The target is skeletal muscle troponin C from jawed vertebrates (Gnathostomata): IEEMLAEFKAAFDMFDTDGGGDISTKELGTVMRMLGQNPTREELEEIIEEVDEDGSGSIDFEEFLVMMVRLLKEDQAGKSEEELAECFRVLDRNGDGYIDRDEFAEIIRSTGESISEEEIDELLKDGDKNNDGMLDFDEFLKMMENVQ

The starting design is a 78-residue minibinder: SERLRRLAAGLSRMHDKYAALFEEYDRKLREARRNGDDEELIREYRMKRYYALFFSHGFLLAYLDTMAAIEEEEARQQ

The site is a mostly helical surface in the target's C-terminal half. Its hydrophobic center includes Leu91, Phe104, Ile107, Phe140, Met143 and Met144, with acidic residues such as Glu82, Glu86, Glu119 and Glu122 around it. The binder's second helix lies across this center, and its first helix reaches the edges. Residues numbered 80 or higher belong to the target, and all lower numbers to the binder. Every structure and outcome here is computed, and none has been tested by experiment.

Round 1 applies R6P and L11Y to the starting design, and predicted binding is essentially unchanged. Position 6 has no stable contact as either residue. Tyr11 keeps the contact Leu11 makes with the target's Glu83, adds a hydrogen bond to its backbone and reaches Cys87. Losses elsewhere, including Leu7 against Glu82 and Glu86, may offset this. The starting design remains the current lead.

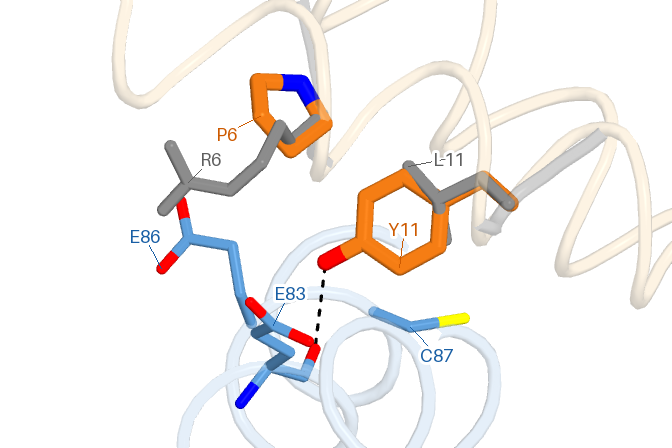
L11Y and R6P near the target's Glu83, Glu86 and Cys87, with old side chains gray, new ones orange and target residues blue. In every panel, a dashed line is a polar contact in that particular model; the description keeps to bonds found in a majority of the models.

Round 2 combines L21V and F54Y, which together are computed to be neutral. The shorter Val21 all but loses Val147. Tyr54 stays among Leu91, Phe104 and Ile107 and exchanges Phe140 for Ile108, so the hydrophobic center appears to accept either aromatic ring. Neither edit is kept.

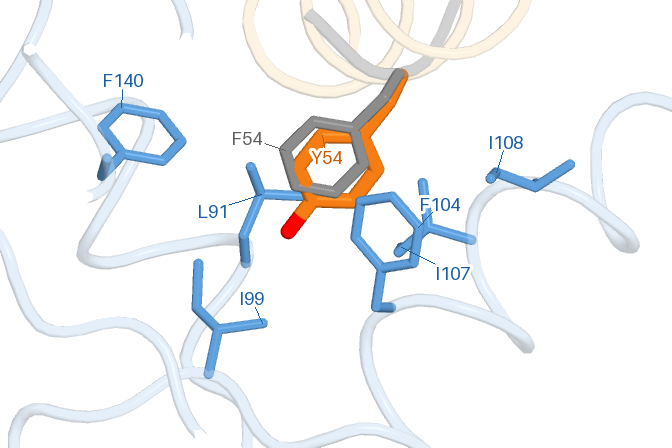
F54Y among the target's Leu91, Phe104, Ile107, Ile108 and Phe140.

Round 3 tests Y50F alone, and the design is about as likely to bind, by the model. Removing the hydroxyl costs the hydrogen bonds to Glu119 and the Ser114 backbone, but the ring still rests against Ile108, Ile115 and Leu123. This suggests that the ring supplies most of the position's value. Tyr50 stays.

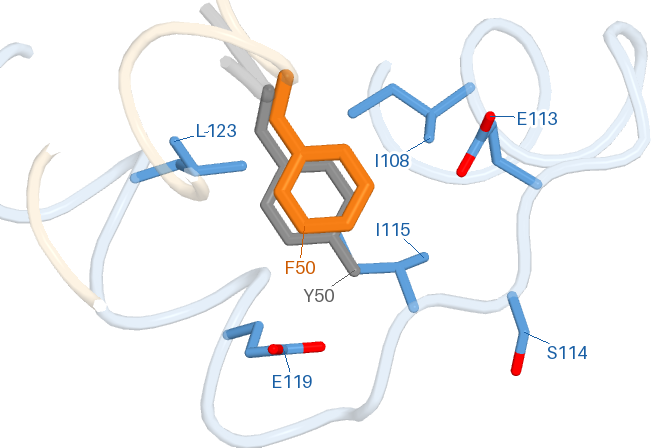
Y50F beside the target's Ile108, Ser114, Ile115, Glu119 and Leu123.

In round 4, M14Y with Y51Q is predicted to bind more tightly. Met14 only grazes the target, whereas Tyr14 lies against Glu83 and Leu84 and hydrogen-bonds to Ser80. Gln51 retains Leu123, Met143 and Val147, gives up Asn146 and a bond to the Leu123 backbone, and hydrogen-bonds to Asp126. Better filling at position 14 is a plausible cause, although the edits are not separated. Both enter the current lead.

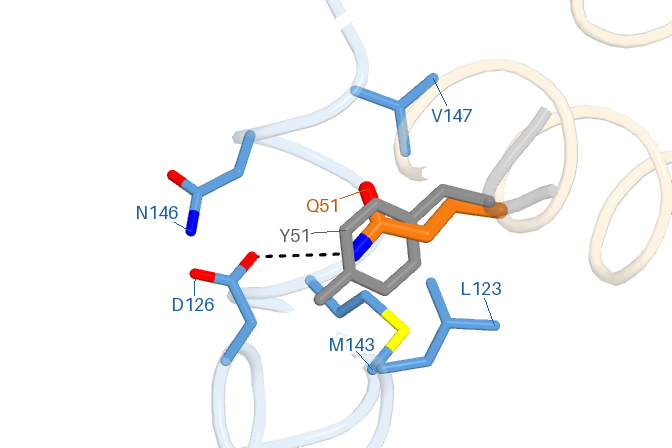
Y51Q with the target's Leu123, Asp126, Met143, Asn146 and Val147.

Round 5 introduces A62L, which is computed to be unfavorable. Ala62 sits against Glu86 and Cys87, while leucine touches Cys87 and Val90. In the first helix, Arg3 loses its salt bridge to Glu82, Leu7 leaves Glu82, and Leu11 leaves Glu83. The extra bulk probably wedges this end of the binder away from the target, and the edit is dropped.

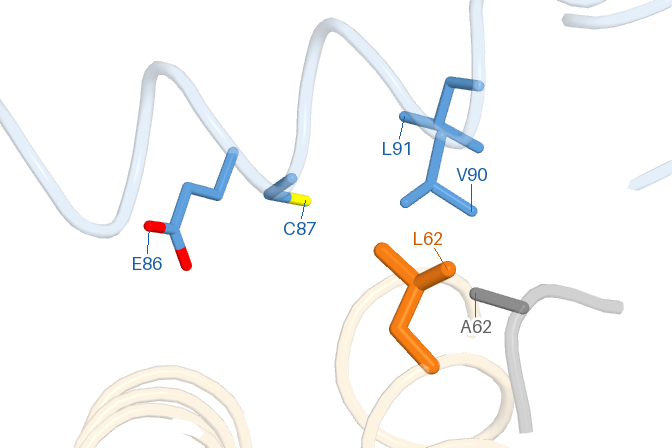
A62L facing the target's Glu86, Cys87, Val90 and Leu91.

With E2R in round 6, the design is more likely to bind, by the model. Neither residue touches the target consistently, and the only new contact is a distant one, Met47 with Glu119, so contacts do not readily explain the gain. Replacing a negative charge with a positive one may help at long range against this acidic protein. Arg2 is carried forward.

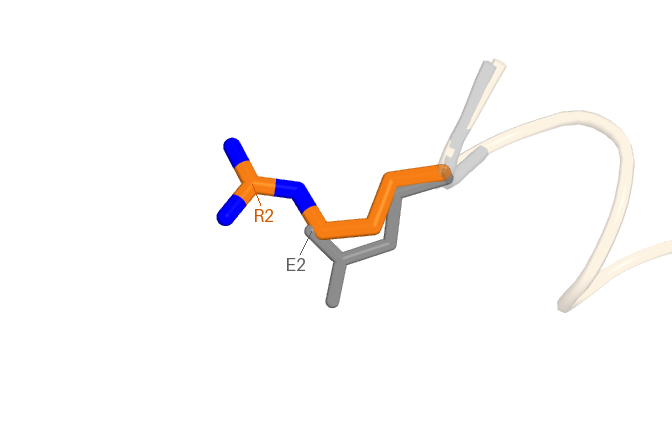
E2R, with no target residue close enough to be drawn.

Round 7 pairs K17R with Q51A and leaves predicted binding about level. Arg17 loses the faint contact of Lys17 with Gln148, and Ala51 scarcely reaches Leu123, Met143 and Val147, all of which Gln51 touches. The glutamine's packing thus seems dispensable, which points indirectly to Tyr14 as the source of the gain in round 4. The current lead is retained.

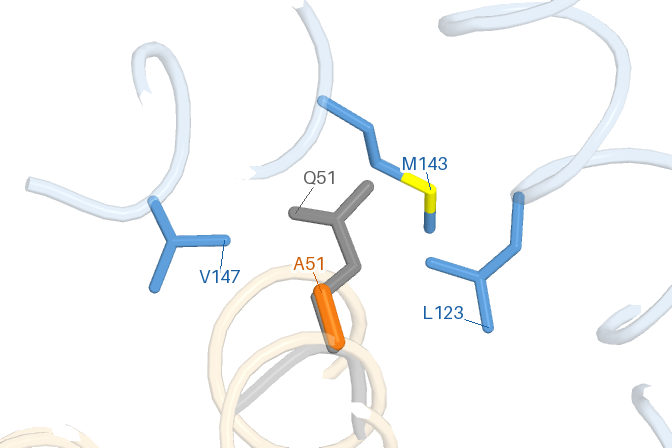
Q51A near the target's Leu123, Met143 and Val147.

Round 8 makes L7T and A52I, and the result is predicted to bind more weakly. Thr7 replaces leucine's packing against Glu82 and Glu83 with a hydrogen bond to Glu82. Ile52 meets Val147 more fully than alanine does, but Tyr25 loses its bond to that residue's backbone, and Tyr50 and Phe54 lose Ile108 and Ile99, respectively. Reduced cover at position 7 or crowding at 52 could be responsible. Both are discarded.

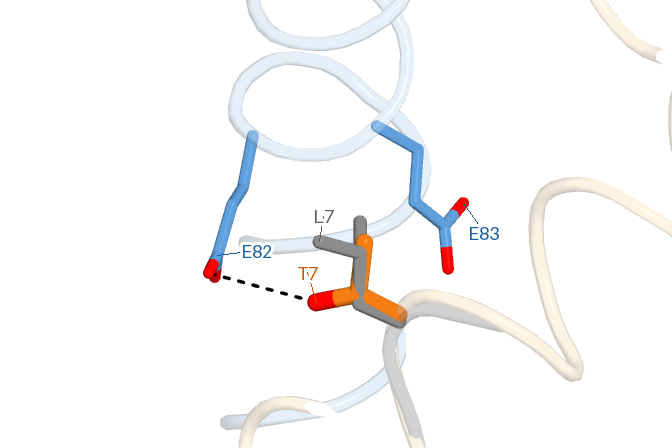
L7T beside the target's Glu82 and Glu83.

In round 9, L7A and G10I are jointly computed to be unfavorable. Ala7 no longer reaches Glu82 or Glu83, and although Ile10 takes up contact with Glu83, the salt bridges from Arg3 to Glu82 and from Asp65 to Arg89 disappear. Moving the bulk one helical turn along apparently fails to hold this region in place, and the pair is not adopted.

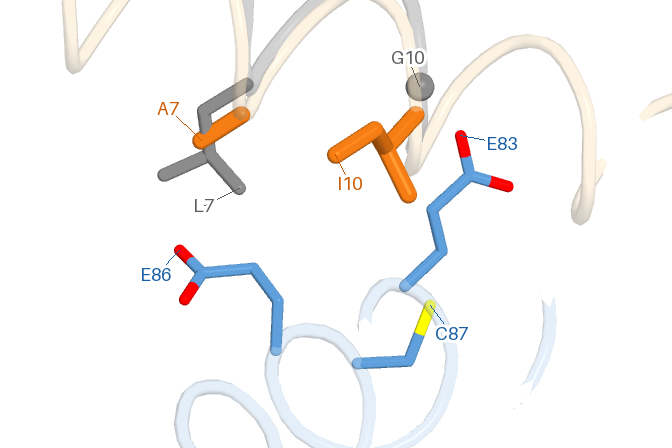
L7A and G10I near the target's Glu83, Glu86 and Cys87.

Round 10 brings K48R and A62W, a combination far less likely to bind, by the model. Arg48 improves on lysine's marginal contact by hydrogen-bonding to the Asn146 backbone, and Trp62 adds Val90 to alanine's partners. However, Arg3 and Leu7 both detach from the target. The resemblance to round 5 makes bulk at position 62 the likelier cause. Neither edit is retained.

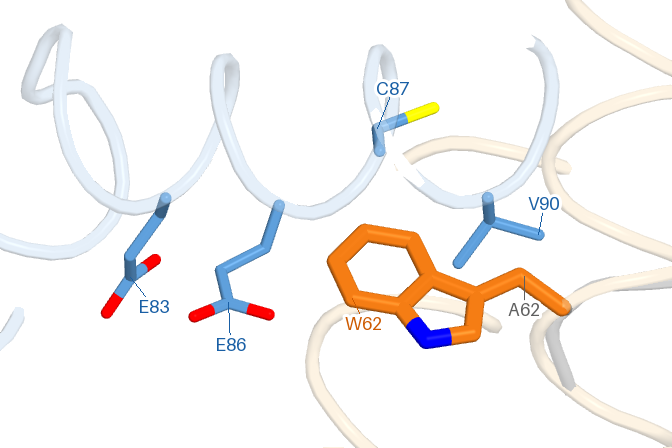
A62W with the target's Glu83, Glu86, Cys87 and Val90.

The edits of round 11, Y14G and F54M, give a design predicted to bind more weakly. Glycine forfeits everything Tyr14 does at Ser80, Glu83 and Leu84, and may also destabilize the helix. Met54 holds Phe104 and Ile107 but, unlike the broad phenylalanine ring, misses Leu91, Ile99 and Phe140. Either loss could account for the decline, and both aromatic residues stay.

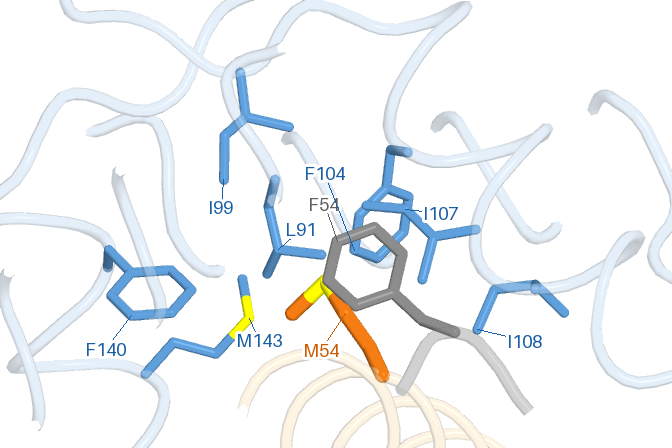
F54M among the target's Leu91, Ile99, Phe104, Ile107 and Phe140.

Round 12 joins L11R to F59M and is computed to be strongly unfavorable. Arg11 shifts from leucine's partner Glu83 to Glu86 without forming a salt bridge. Met59 keeps Cys87 and Met144 but loses Leu84, while Phe54 slips from Leu91 and Ile99. The hydrophobic packing appears to loosen, though the share of each edit is unknown. The pair is set aside.

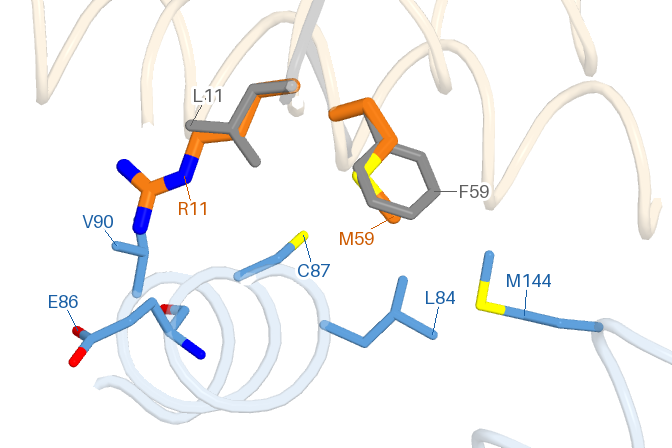
F59M and L11R near the target's Leu84, Glu86, Cys87 and Met144.

For M47I and F55P in round 13, predicted binding hardly moves. Ile47 keeps Glu122 and Leu123 but not Glu119. Pro55 keeps Phe140 and Met144 and gives up Met143 and Val147, with Phe54 picking up Met143. Proline usually disrupts a helix, so this tolerance deserves caution, but it suggests that position 55 does not need a large ring. The current lead stands.

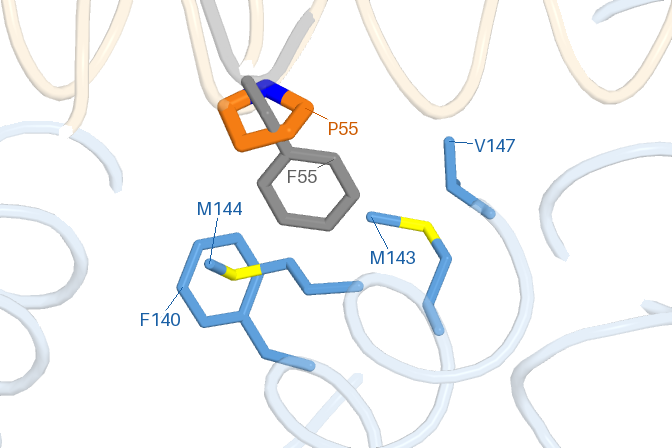
F55P facing the target's Phe140, Met143, Met144 and Val147.

Round 14 carries L7Y and D65I, and the design is predicted to bind far more weakly. Tyr7 keeps leucine's partners, adds Glu86 and hydrogen-bonds to the Glu82 backbone. Ile65 still touches Val90 and removes a like-charge approach to Glu86, but it cannot form the salt bridge of Asp65 with Arg89. That loss may dominate, although a poor fit of the larger Tyr7 is not excluded. Both edits are dropped.

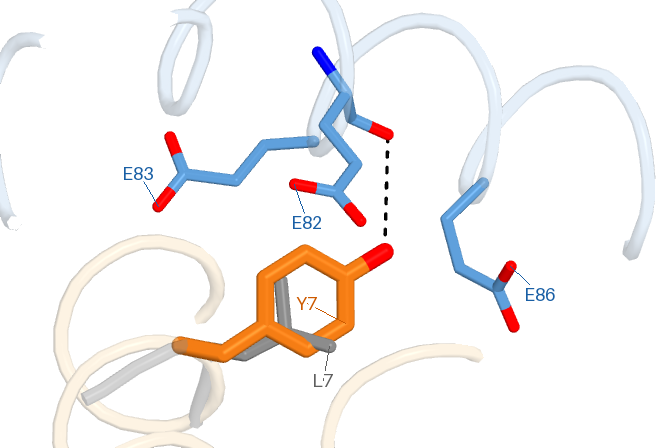
L7Y against the target's Glu82, Glu83 and Glu86.

After A62G in round 15, the design is less likely to bind, by the model. Without alanine's methyl group, Cys87 is out of reach and only slight contact with Glu86 and Val90 remains. Glycine also favors a helix less. Taken with the leucine and tryptophan variants, this suggests a space sized for about one methyl group, and Ala62 stays.

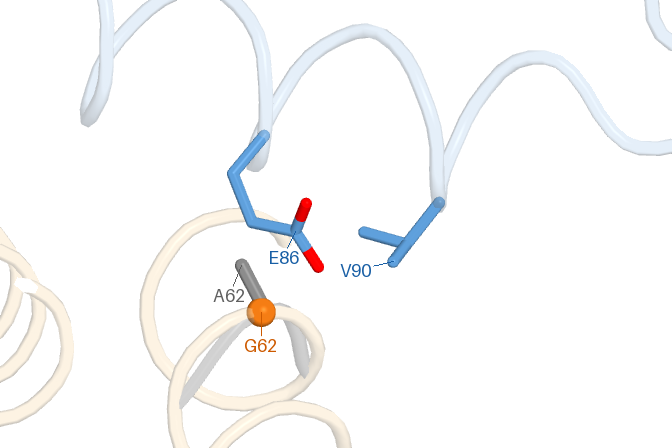
A62G near the target's Glu86 and Val90.

Round 16 makes the conservative edit D65E, which is computed to have little effect. Like aspartate, Glu65 pairs with Arg89 and lies near Glu86, while contact with Val90 passes to Ala62. The negative charge seems to matter more than side-chain length, in keeping with round 14. Asp65 is kept.

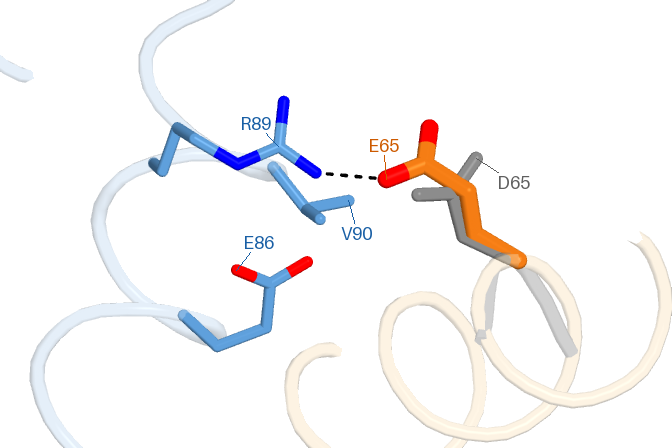
D65E with the target's Glu86, Arg89 and Val90.

In round 17, F55I together with H57E is computed to be favorable. Ile55 retains Met143 and Met144 but releases Phe140 and Val147, and Leu21 gains contact with Val147. Glu57 lies against Ile107 and Thr111 as histidine does, without the hydrogen bond to Ser110. The edited residues lose contacts, so these do not explain the gain well, though the smaller Ile55 may let the first helix settle closer. Both edits join the current lead.

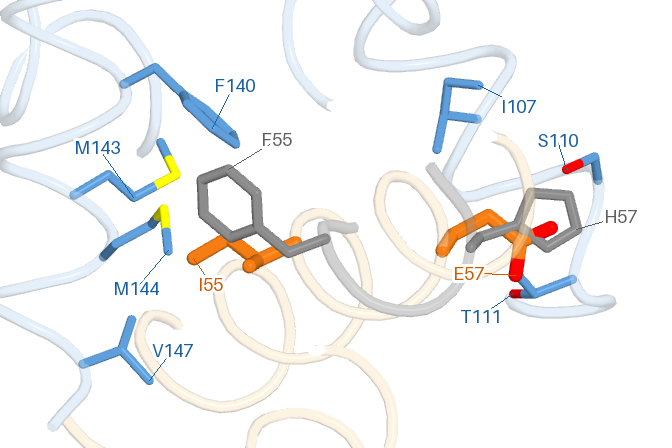
F55I and H57E near the target's Ile107, Ser110, Thr111, Met143 and Met144.

Round 18 combines R3A with the reversion I55F, and the design is predicted to bind more weakly. Ala3 cannot make arginine's salt bridge to Glu82. Phe55 regains Phe140 and Val147, but Leu21 and Tyr25 stop packing against Val147, consistent with competition for that residue. Either edit may contribute, and neither is kept.

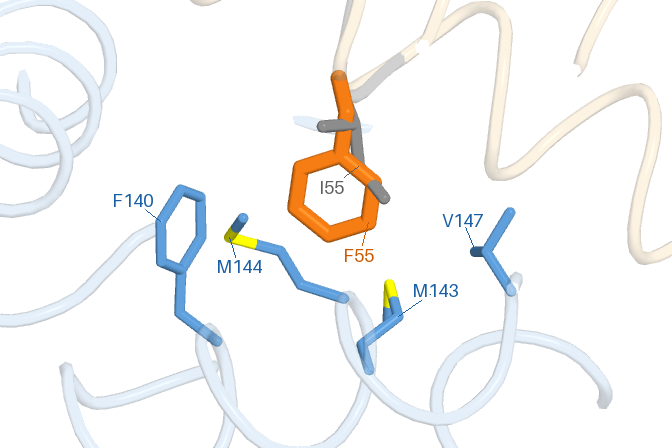
I55F with the target's Phe140, Met143, Met144 and Val147.

Round 19 applies L29W and M47I, with no appreciable change in predicted binding. Position 29 stays clear of the target as either residue. Ile47 keeps methionine's contact with Leu123 and loses Glu122, again indicating some latitude at this position. The current lead is unchanged.

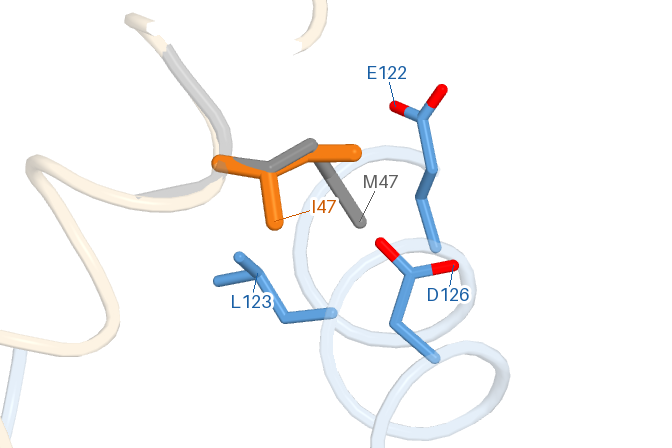
M47I near the target's Glu122, Leu123 and Asp126.

The best design overall comes from round 17 and carries E2R, M14Y, Y51Q, F55I and H57E. It has a confidently modelled interface and is predicted to bind far more tightly than the start: SRRLRRLAAGLSRYHDKYAALFEEYDRKLREARRNGDDEELIREYRMKRYQALFISEGFLLAYLDTMAAIEEEEARQQ

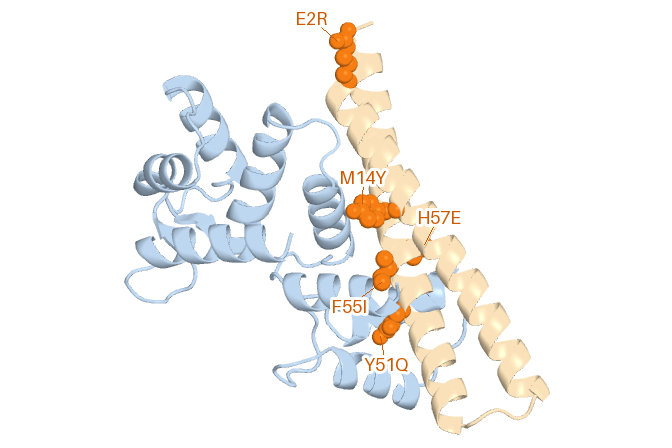
The final complex, with the target pale blue, the binder pale orange and side chains that differ from the start as orange spheres.

Against this target, the predictions favor aromatic side chains at the hydrophobic center, with charged partners around it. Binder position 54 suits phenylalanine or tyrosine among the target's Leu91, Phe104 and Ile107, and position 50 suits either ring against Ile108, Ile115 and Leu123. Phe59 covers Leu84, Cys87 and Met144, with Tyr14 nearby at Ser80 and Leu84. The smaller Ile55, tested alongside Glu57, suffices at Met143 and Met144, leaving Val147 to Tyr18, Leu21 and Tyr25. Positions 47 and 51 appear tolerant.

At the edges, the predictions favor Arg3 opposite Glu82, leucine at 7, an acid at 65 opposite Arg89, and arginine over glutamate at 2. Arg43, Arg46 and Arg49 pair with the acidic rim at Glu113, Glu119, Glu122 and Asp126, but were never varied. The clearest thing to avoid is a residue larger or smaller than alanine at 62. Methionine at 54 or 59, glycine at 14, replacement of Leu7 and removal of the charge at 3 or 65 also accompany weaker predicted binding, although each is seen only in combination with another edit.